User: The target is the putative bacterial HTH-type transcriptional regulator YgaV: MEIKQAVVALSALAQQSRLEVFRLLVKLGPEGLSAGQIAETLGIPPATLSFHLKELTHAGLIESQKVGRSVIYAVHVQGMNCLMGFLMEDCCQGRPDLCATSRCDTSATQQPKPKQKQKRKTKRTRASRAGARR

The starting nanobody, numbered sequentially along its chain, is: AVQLQASGGGFVQPGGSLRLSCAASGFTSGLSFMNWFRQAPGKEREFVSEIVTVNNRTRYADSVKGRFTISRDNSKNTVYLQMNSLRAEDTATYYCAKILLNIKSPSDKTYWGQGTQVTVSS

The predicted pose of the binder on its target:
């Protein structure tokens, strides 16, 4: 991912409704939702939501798929991972504790040990939505 | 006040069936999951099944897949767990839970019902 593409993606997220749509789709996982379901869930007018979905799709952050008669929107996992990878690329080279954390729990208070060699499944791979909302 | 009322537990022979119910009241509208968990004596509480309220998508633990079915009624205030082909290892206290997803803040909120006992024994 190049910086121009990263700016497009960040600009698409820099609006409250678009960020809410994105977070909703992240929390629901890869199966996604129809535009109508998103609109009802977030209380966004359908025409406004259609515009936001186009912006997020153009930015490569979400994707759509036709499932029967419905268009279903889901997070574009590769697009999300590429953006996060671009933002974090050089973080670990001198500061491994910063790259080992996804904590918004004031990591400076409770910094995890750098390079925890634990299995990826120790984070439980976030398999359960009930306990995995970060 | 919000409440979850689980019912339908009981004593059943192996191979039998039970249907659990979880009635939810006092919740405002919002994105949520409705879940069943179970806890056998001396074991940790484990995931059994989930239904997503916005699209009725379901998920199951591998140990119950094909035998248990989660569903909701059209009112969307009650979820059910149909348990077929019950085995002794299904003996546990079954809990329903509602997870309210928080889009604007980092923390989801989980509400638990009281358990209902399921005993599978000859």
């Amino acid at each position: 991912m190049e910086i121009k593409q990263a700016v497009v993606a960040l600009s698409a997220l820099a609006q409250q409704s678009r960020l809410e749509v994105f977070r909703l789709l992240v929390k629901l996982g890869p199966e996604g939702l129809s535009a109508g379901q998103i609109a009802e869930t977030l209380g966004i007018p359908p025409a406004t939501l259609s515009f936001h979905l186009k912006e997020l799709t153009h930015a490569g952050l979400i994707e759509s798929q036709k499932v029967g008669r419905s268009v279903i929107y889901a997070v574009h996992v590769q697009g999300m991972n590429c953006l996060m990878g671009f933002l974090m690329e050089d973080c670990c080279q001198g500061r491994p504790d910063l790259c080992a954390t996804s904590r918004c729990d004031t990591s400076a208070t409770q910094q995890p040990k750098p390079k925890q060699k634990q299995k990826r499944k120790t984070k439980r791979t976030r398999a359960s939505r009930a306990g995995a909302r970060r | 006040a919000v409440q979850l009322q689980a019912s339908g537990g009981g004593f059943v022979q192996p191979g039998g069936s039970l249907r659990l119910s979880c009635a939810a009241s006092g919740f405002t509208s919002g994105l949520s999951f409705m879940n069943w968990f179970r806890q056998a004596p001396g074991k940790e509480r484990e995931f059994v099944s989930e239904i997503v309220t916005v699209n009725n998508r379901t998920r199951y633990a591998d140990s119950v897949k094909g035998r248990f079915t989660i569903s909701r009624d059209n009112s969307k205030n009650t979820v059910y767990l149909q348990m077929n082909s019950l085995r002794a290892e299904d003996t546990a206290t079954y809990y329903c839970a509602k997870i309210l997803l928080n889009i604007k803040s980092p923390s989801d909120k989980t509400y638990w019902g009281q358990g209902t006992q399921v005993t599978v024994s000859s």

Expert: All structures and binding effects here are computational predictions, not experimental measurements.

User: What does Arg57→Gln in the binder's CDR2 do?

Expert: Predicted binding is essentially unchanged, so the starting design remains the parent. Arg57 forms a salt bridge with target Glu31 and a hydrogen bond to the target's Leu28 backbone. Glutamine loses both but still rests against Glu31, suggesting those polar interactions are dispensable.

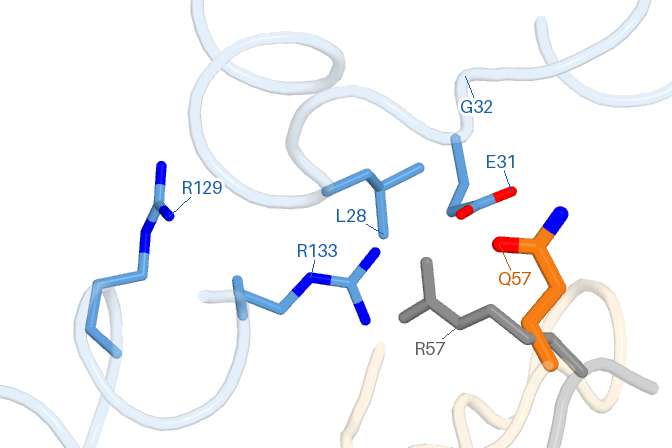
Arg57→Gln near target Leu28, Glu31 and Gly32, with the old side chain gray, the new one orange and target residues blue. In every panel, a dashed line is a polar contact in that particular model; the text goes by what most predictions agree on, which may be fewer bonds.

User: And Val54→Asp, in the same loop?

Expert: This mutant ranks worse. Val54 grazes target Leu28, Leu33, Gln37 and Thr41, whereas with aspartate the binder cannot be placed reliably. A charge may be costly beside that partly hydrophobic surface.

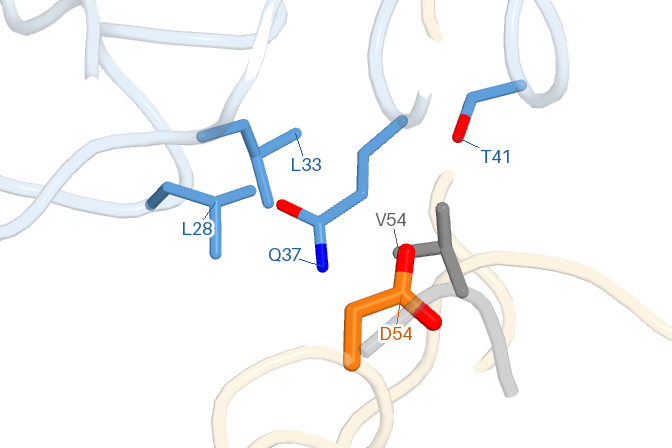
Val54→Asp with target Leu28, Leu33, Gln37 and Thr41.

User: What about Ser107→Gly in CDR3?

Expert: Predicted binding is improved, and this mutant becomes the parent. Serine has no stable target contact, and glycine only brushes target Arg103 and Arg134 in a shifted pose. The contacts do not explain the gain.

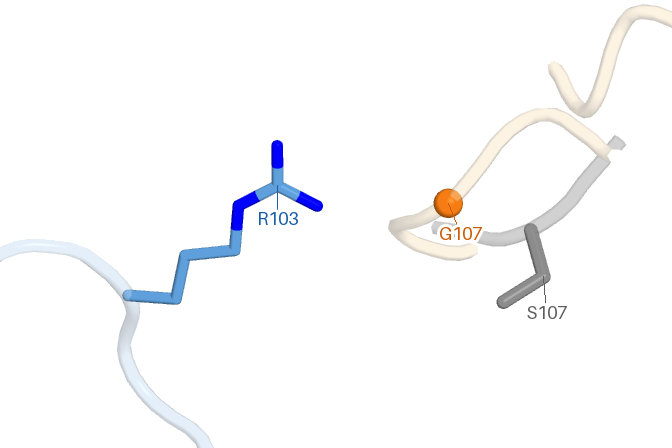
Ser107→Gly with target Arg103.

User: How does Leu31→Pro in CDR1 fare?

Expert: It is expected to enhance affinity and joins Gly107 in the parent. Leucine lies against target Leu24 and Leu28, while proline meets Leu24 and Thr41. As the pose adjusts, binder Asn55 gains a hydrogen bond to the target's Gly32 backbone, and binder Leu101 reaches Leu28. Proline's rigid ring may shape the loop so that the binder seats better.

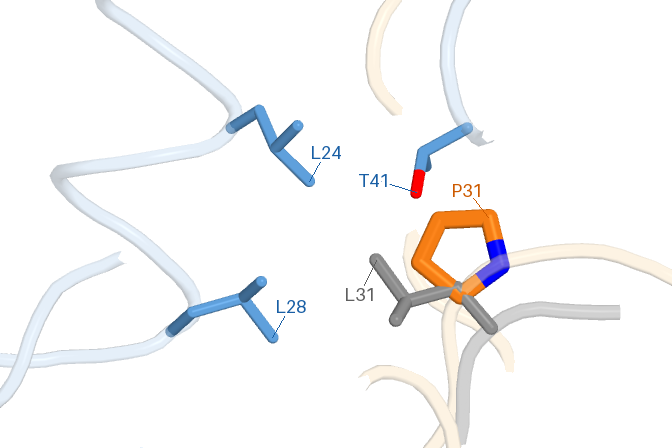
Leu31→Pro with target Leu24, Leu28 and Thr41.

User: What happens with Phe33→Asn, also in CDR1?

Expert: Predicted binding is reduced. The phenyl ring contacts target Leu28, Arg126 and Arg129, but asparagine finds no lasting partner, and binder Leu101 also leaves Leu28. A small polar side chain probably cannot replace the ring's broad nonpolar face.

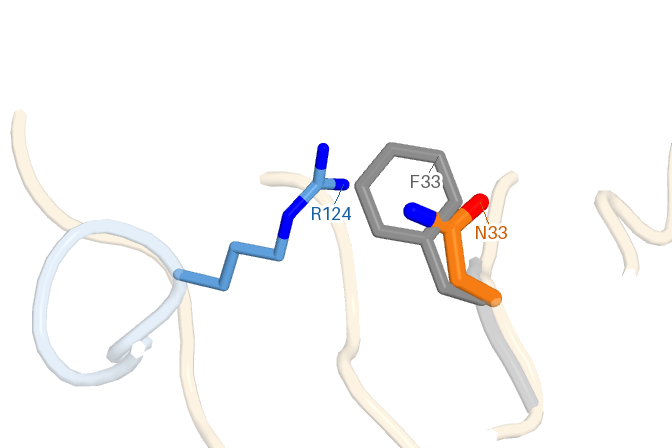
Phe33→Asn with target Arg124, the old binder overlaid on the new pose.

User: And Pro31→Asn together with Phe33→Val?

Expert: This mutant is expected to be a much weaker binder. Asn31 keeps target Thr41 but loses Leu24, and Val33 holds none of the ring's contacts. The backbone of binder Asn102 also loses its hydrogen bond to target Arg23. Poorer coverage of the target's leucines is a plausible cause, though the substitutions' effects cannot be separated.

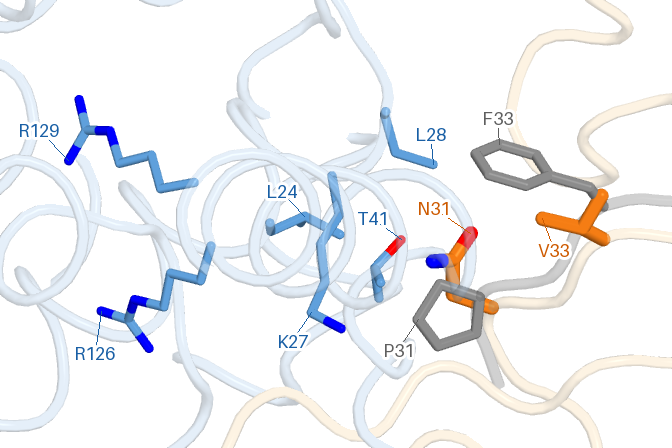
Pro31→Asn and Phe33→Val with target Leu24, Leu28, Thr41, Arg126 and Arg129.

User: What does Ile103→Thr in CDR3 do?

Expert: It ranks far worse. Ile103 nestles among target Glu20, Arg23, Leu24 and Lys27. Threonine keeps the backbone hydrogen bond to Arg23 and adds a hydrogen bond to Glu20, but loses Lys27. The new bond apparently cannot make up for less hydrophobic bulk against this helix.

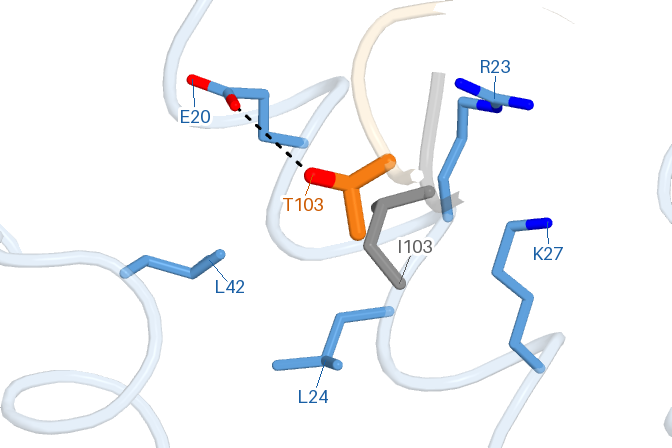
Ile103→Thr with target Glu20, Arg23, Leu24, Lys27 and Leu42.

User: How about Val52→Trp in CDR2?

Expert: It is expected to reduce affinity. Valine only skims target Leu28, and tryptophan makes fuller contact, so the contacts alone do not explain the loss. The pose moves, perhaps to accommodate the large ring.

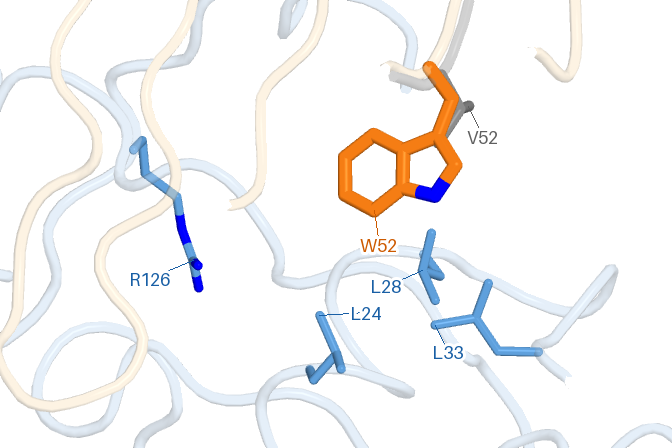
Val52→Trp with target Leu24, Leu28, Leu33 and Arg126.

User: And Leu101→Trp in CDR3?

Expert: Predicted binding is greatly reduced. Leucine sits against target Lys27 and Leu28. Tryptophan keeps both and adds Leu24, but binder Phe33 loses Leu28, suggesting that the indole crowds a surface the two binder residues share.

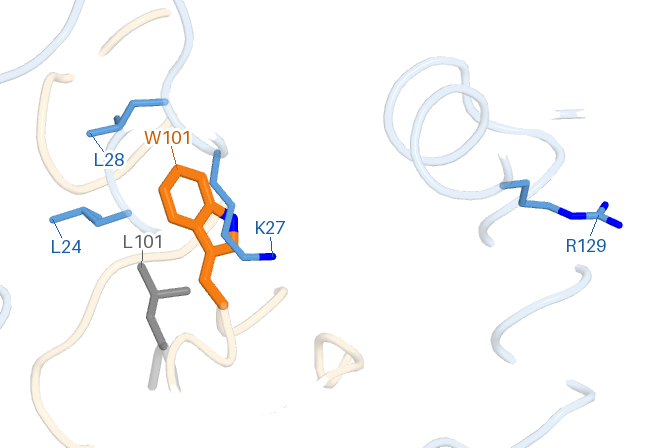
Leu101→Trp with target Leu24, Lys27, Leu28 and Arg129.

User: What about Phe33→Tyr with Lys104→Tyr in CDR3?

Expert: The pair ranks worse. Tyr33 keeps target Leu28 and Arg126 and hydrogen-bonds to the Lys27 backbone, but loses Arg129. Binder position 104 touches target Glu20 either way, while binder Ile103 slips off Lys27. That rearrangement may outweigh the added bond, but neither substitution can be blamed alone.

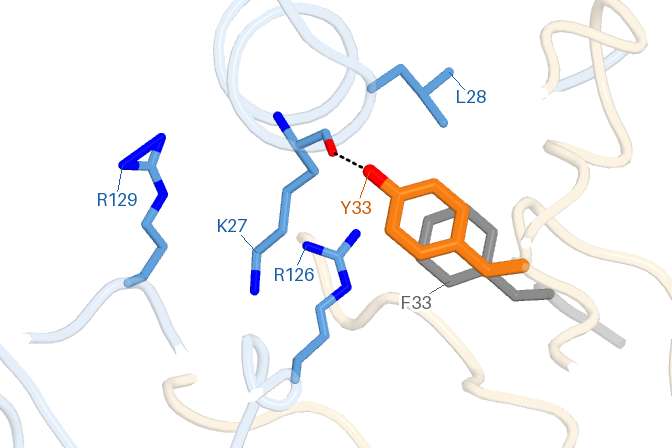
Phe33→Tyr with target Lys27, Leu28, Arg126 and Arg129.

User: How does Glu50→Ile in CDR2 compare?

Expert: This mutant is expected to be a weaker binder. Glutamate has only a glancing contact with target Ala132, and isoleucine has no persistent one. The effect may be indirect, since the pose changes and binder Leu101 loses target Leu28.

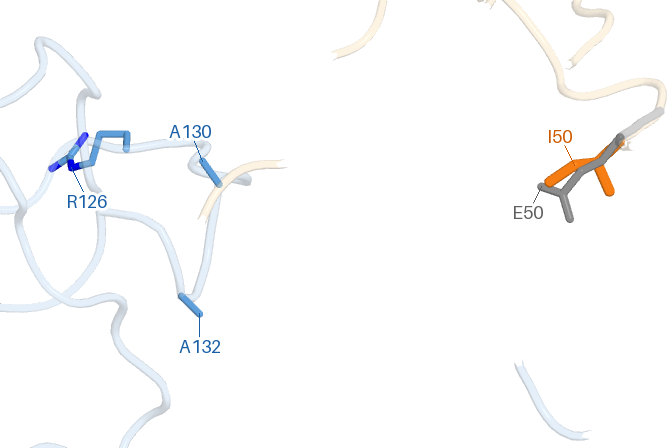
Glu50→Ile with target Arg126, Ala130 and Ala132.

User: What does Arg57→Lys do?

Expert: Predicted binding is about unchanged, and the parent keeps arginine. Lysine preserves the contact and salt bridge with target Glu31. Binder Leu101 loses target Leu28 here too, so that loss need not carry a penalty.

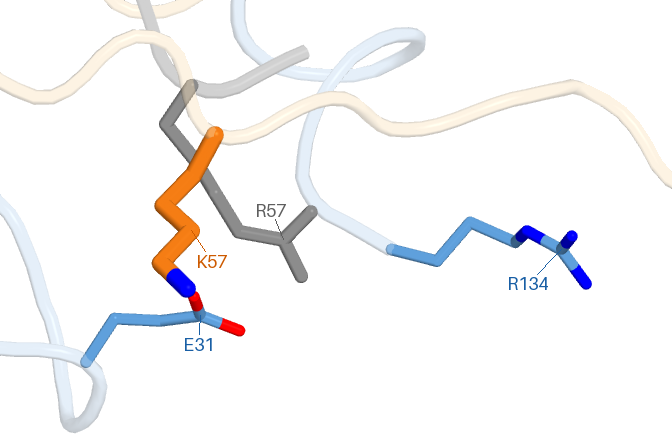
Arg57→Lys with target Glu31 and Arg134.

User: And Phe33→Glu?

Expert: It is expected to reduce affinity. Glutamate forms no stable contact, even with the target arginines that phenylalanine touches, and binder Leu101 parts from target Leu28. As with asparagine, the missing nonpolar ring is the likely cause.

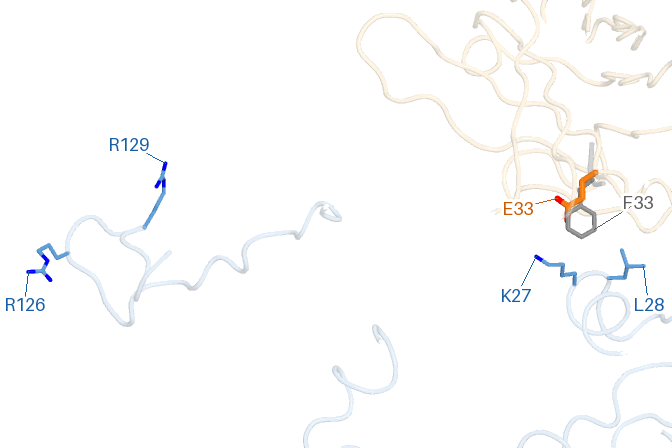
Phe33→Glu with target Lys27, Leu28, Arg126 and Arg129.

User: What about Phe33→Trp with Arg59→Tyr in CDR2?

Expert: This mutant ranks far worse. Trp33 retains target Arg126 but loses Leu28 and Arg129. Binder Arg59 touches target Ala132 and hydrogen-bonds to its backbone, whereas tyrosine bonds to target Glu31. Binder Asn55 also loses its bond to target Gly32. The larger ring at 33 may fit poorly, although either substitution could be responsible.

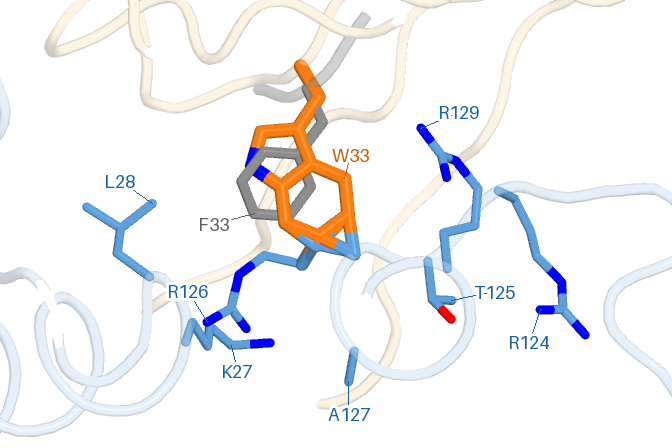
Phe33→Trp with target Lys27, Leu28, Arg126 and Arg129.

User: How do Ser105→Asp and Asp108→Gln in CDR3 fare together?

Expert: Predicted binding is sharply reduced. In the parent, the Ser105 backbone hydrogen-bonds to target Arg23, and binder Asp108 forms salt bridges with target Lys27 and Arg129. The mutant has no trustworthy pose, so its contacts are unknown. Glutamine cannot form those salt bridges, and an acid at 105 apparently does not compensate.

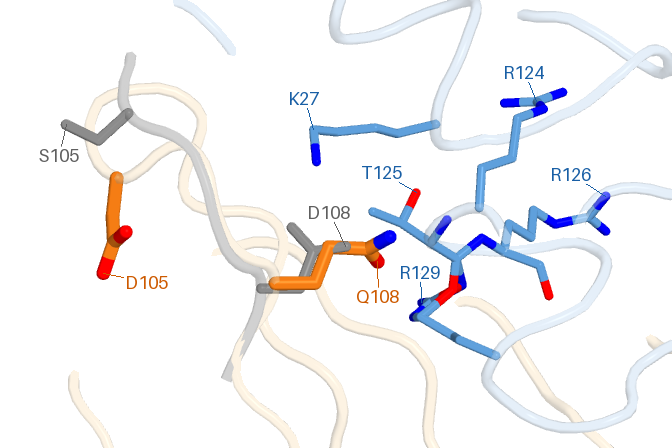
Ser105→Asp and Asp108→Gln overlaid on the parent's pose, with target Lys27, Arg126 and Arg129.

User: And Arg57→Ile with Leu101→Ile?

Expert: This mutant is expected to be a stronger binder and becomes the parent. Ile57 touches target Glu31 without the salt bridge, and Ile101 keeps target Lys27 but leaves Leu28. In the shifted pose, binder Pro31 and Val52 settle against Leu28 and the binder's Val54 backbone hydrogen-bonds to target Gln37, while binder Ile103 loses Lys27. Closer seating of CDR1 and CDR2 may explain the gain, which cannot be assigned to either substitution alone.

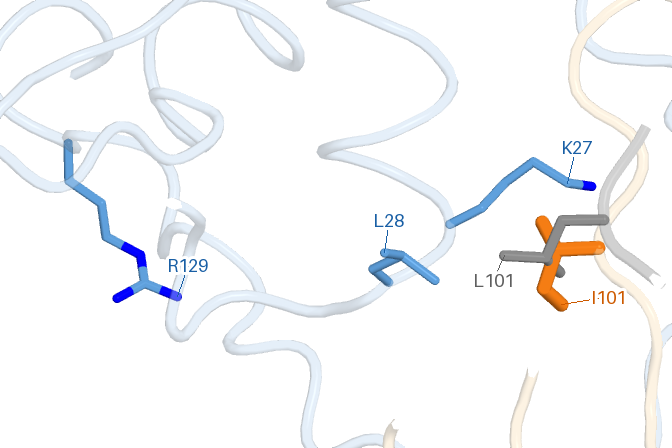
Leu101→Ile with target Lys27, Leu28 and Arg129.

User: Which design ranks best overall?

Expert: The one carrying Leu31→Pro, Arg57→Ile, Leu101→Ile and Ser107→Gly. It ranks far better than the start, with moderate confidence in its predicted interface. Its sequence is: AVQLQASGGGFVQPGGSLRLSCAASGFTSGPSFMNWFRQAPGKEREFVSEIVTVNNITRYADSVKGRFTISRDNSKNTVYLQMNSLRAEDTATYYCAKILINIKSPGDKTYWGQGTQVTVSS

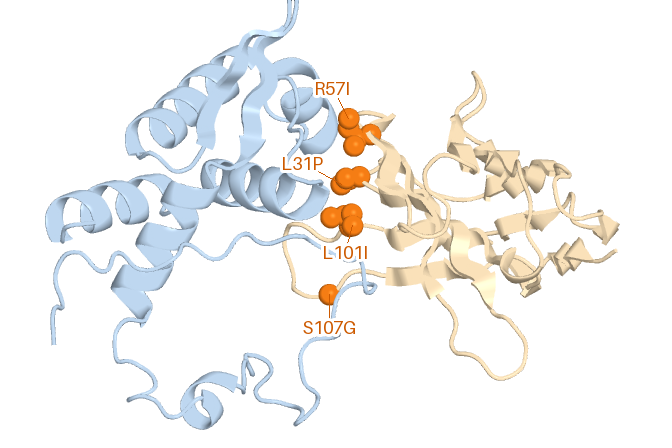
The final complex, with the target pale blue, the binder pale orange and side chains that differ from the start as orange spheres.

User: What does this target want from a binder?

Expert: The predictions favor closely fitted nonpolar side chains over the target helix bearing Leu24, Lys27 and Leu28. On the binder, that means proline at 31, phenylalanine at 33, isoleucine at 103, valine at 52, and isoleucine or leucine at 101. Binder Val54 extends this patch toward target Leu33 and Gln37.

Around it, the favored design keeps polar links from binder Asn55 to the target's Gly32 backbone, from the binder backbone at 103 and 105 to target Arg23, and from binder Asp108 to target Lys27. Binder position 57 needs no positive charge despite facing target Glu31. Glycine at 107 and glutamate at 50 are preferred for less clear reasons.

The predictions argue against tryptophan at 52 or 101, polar replacements at 33 or 103, aspartate at 54, and moving the acid from 108 to 105. An added contact or hydrogen bond is no guarantee of better predicted binding when the surrounding fit changes.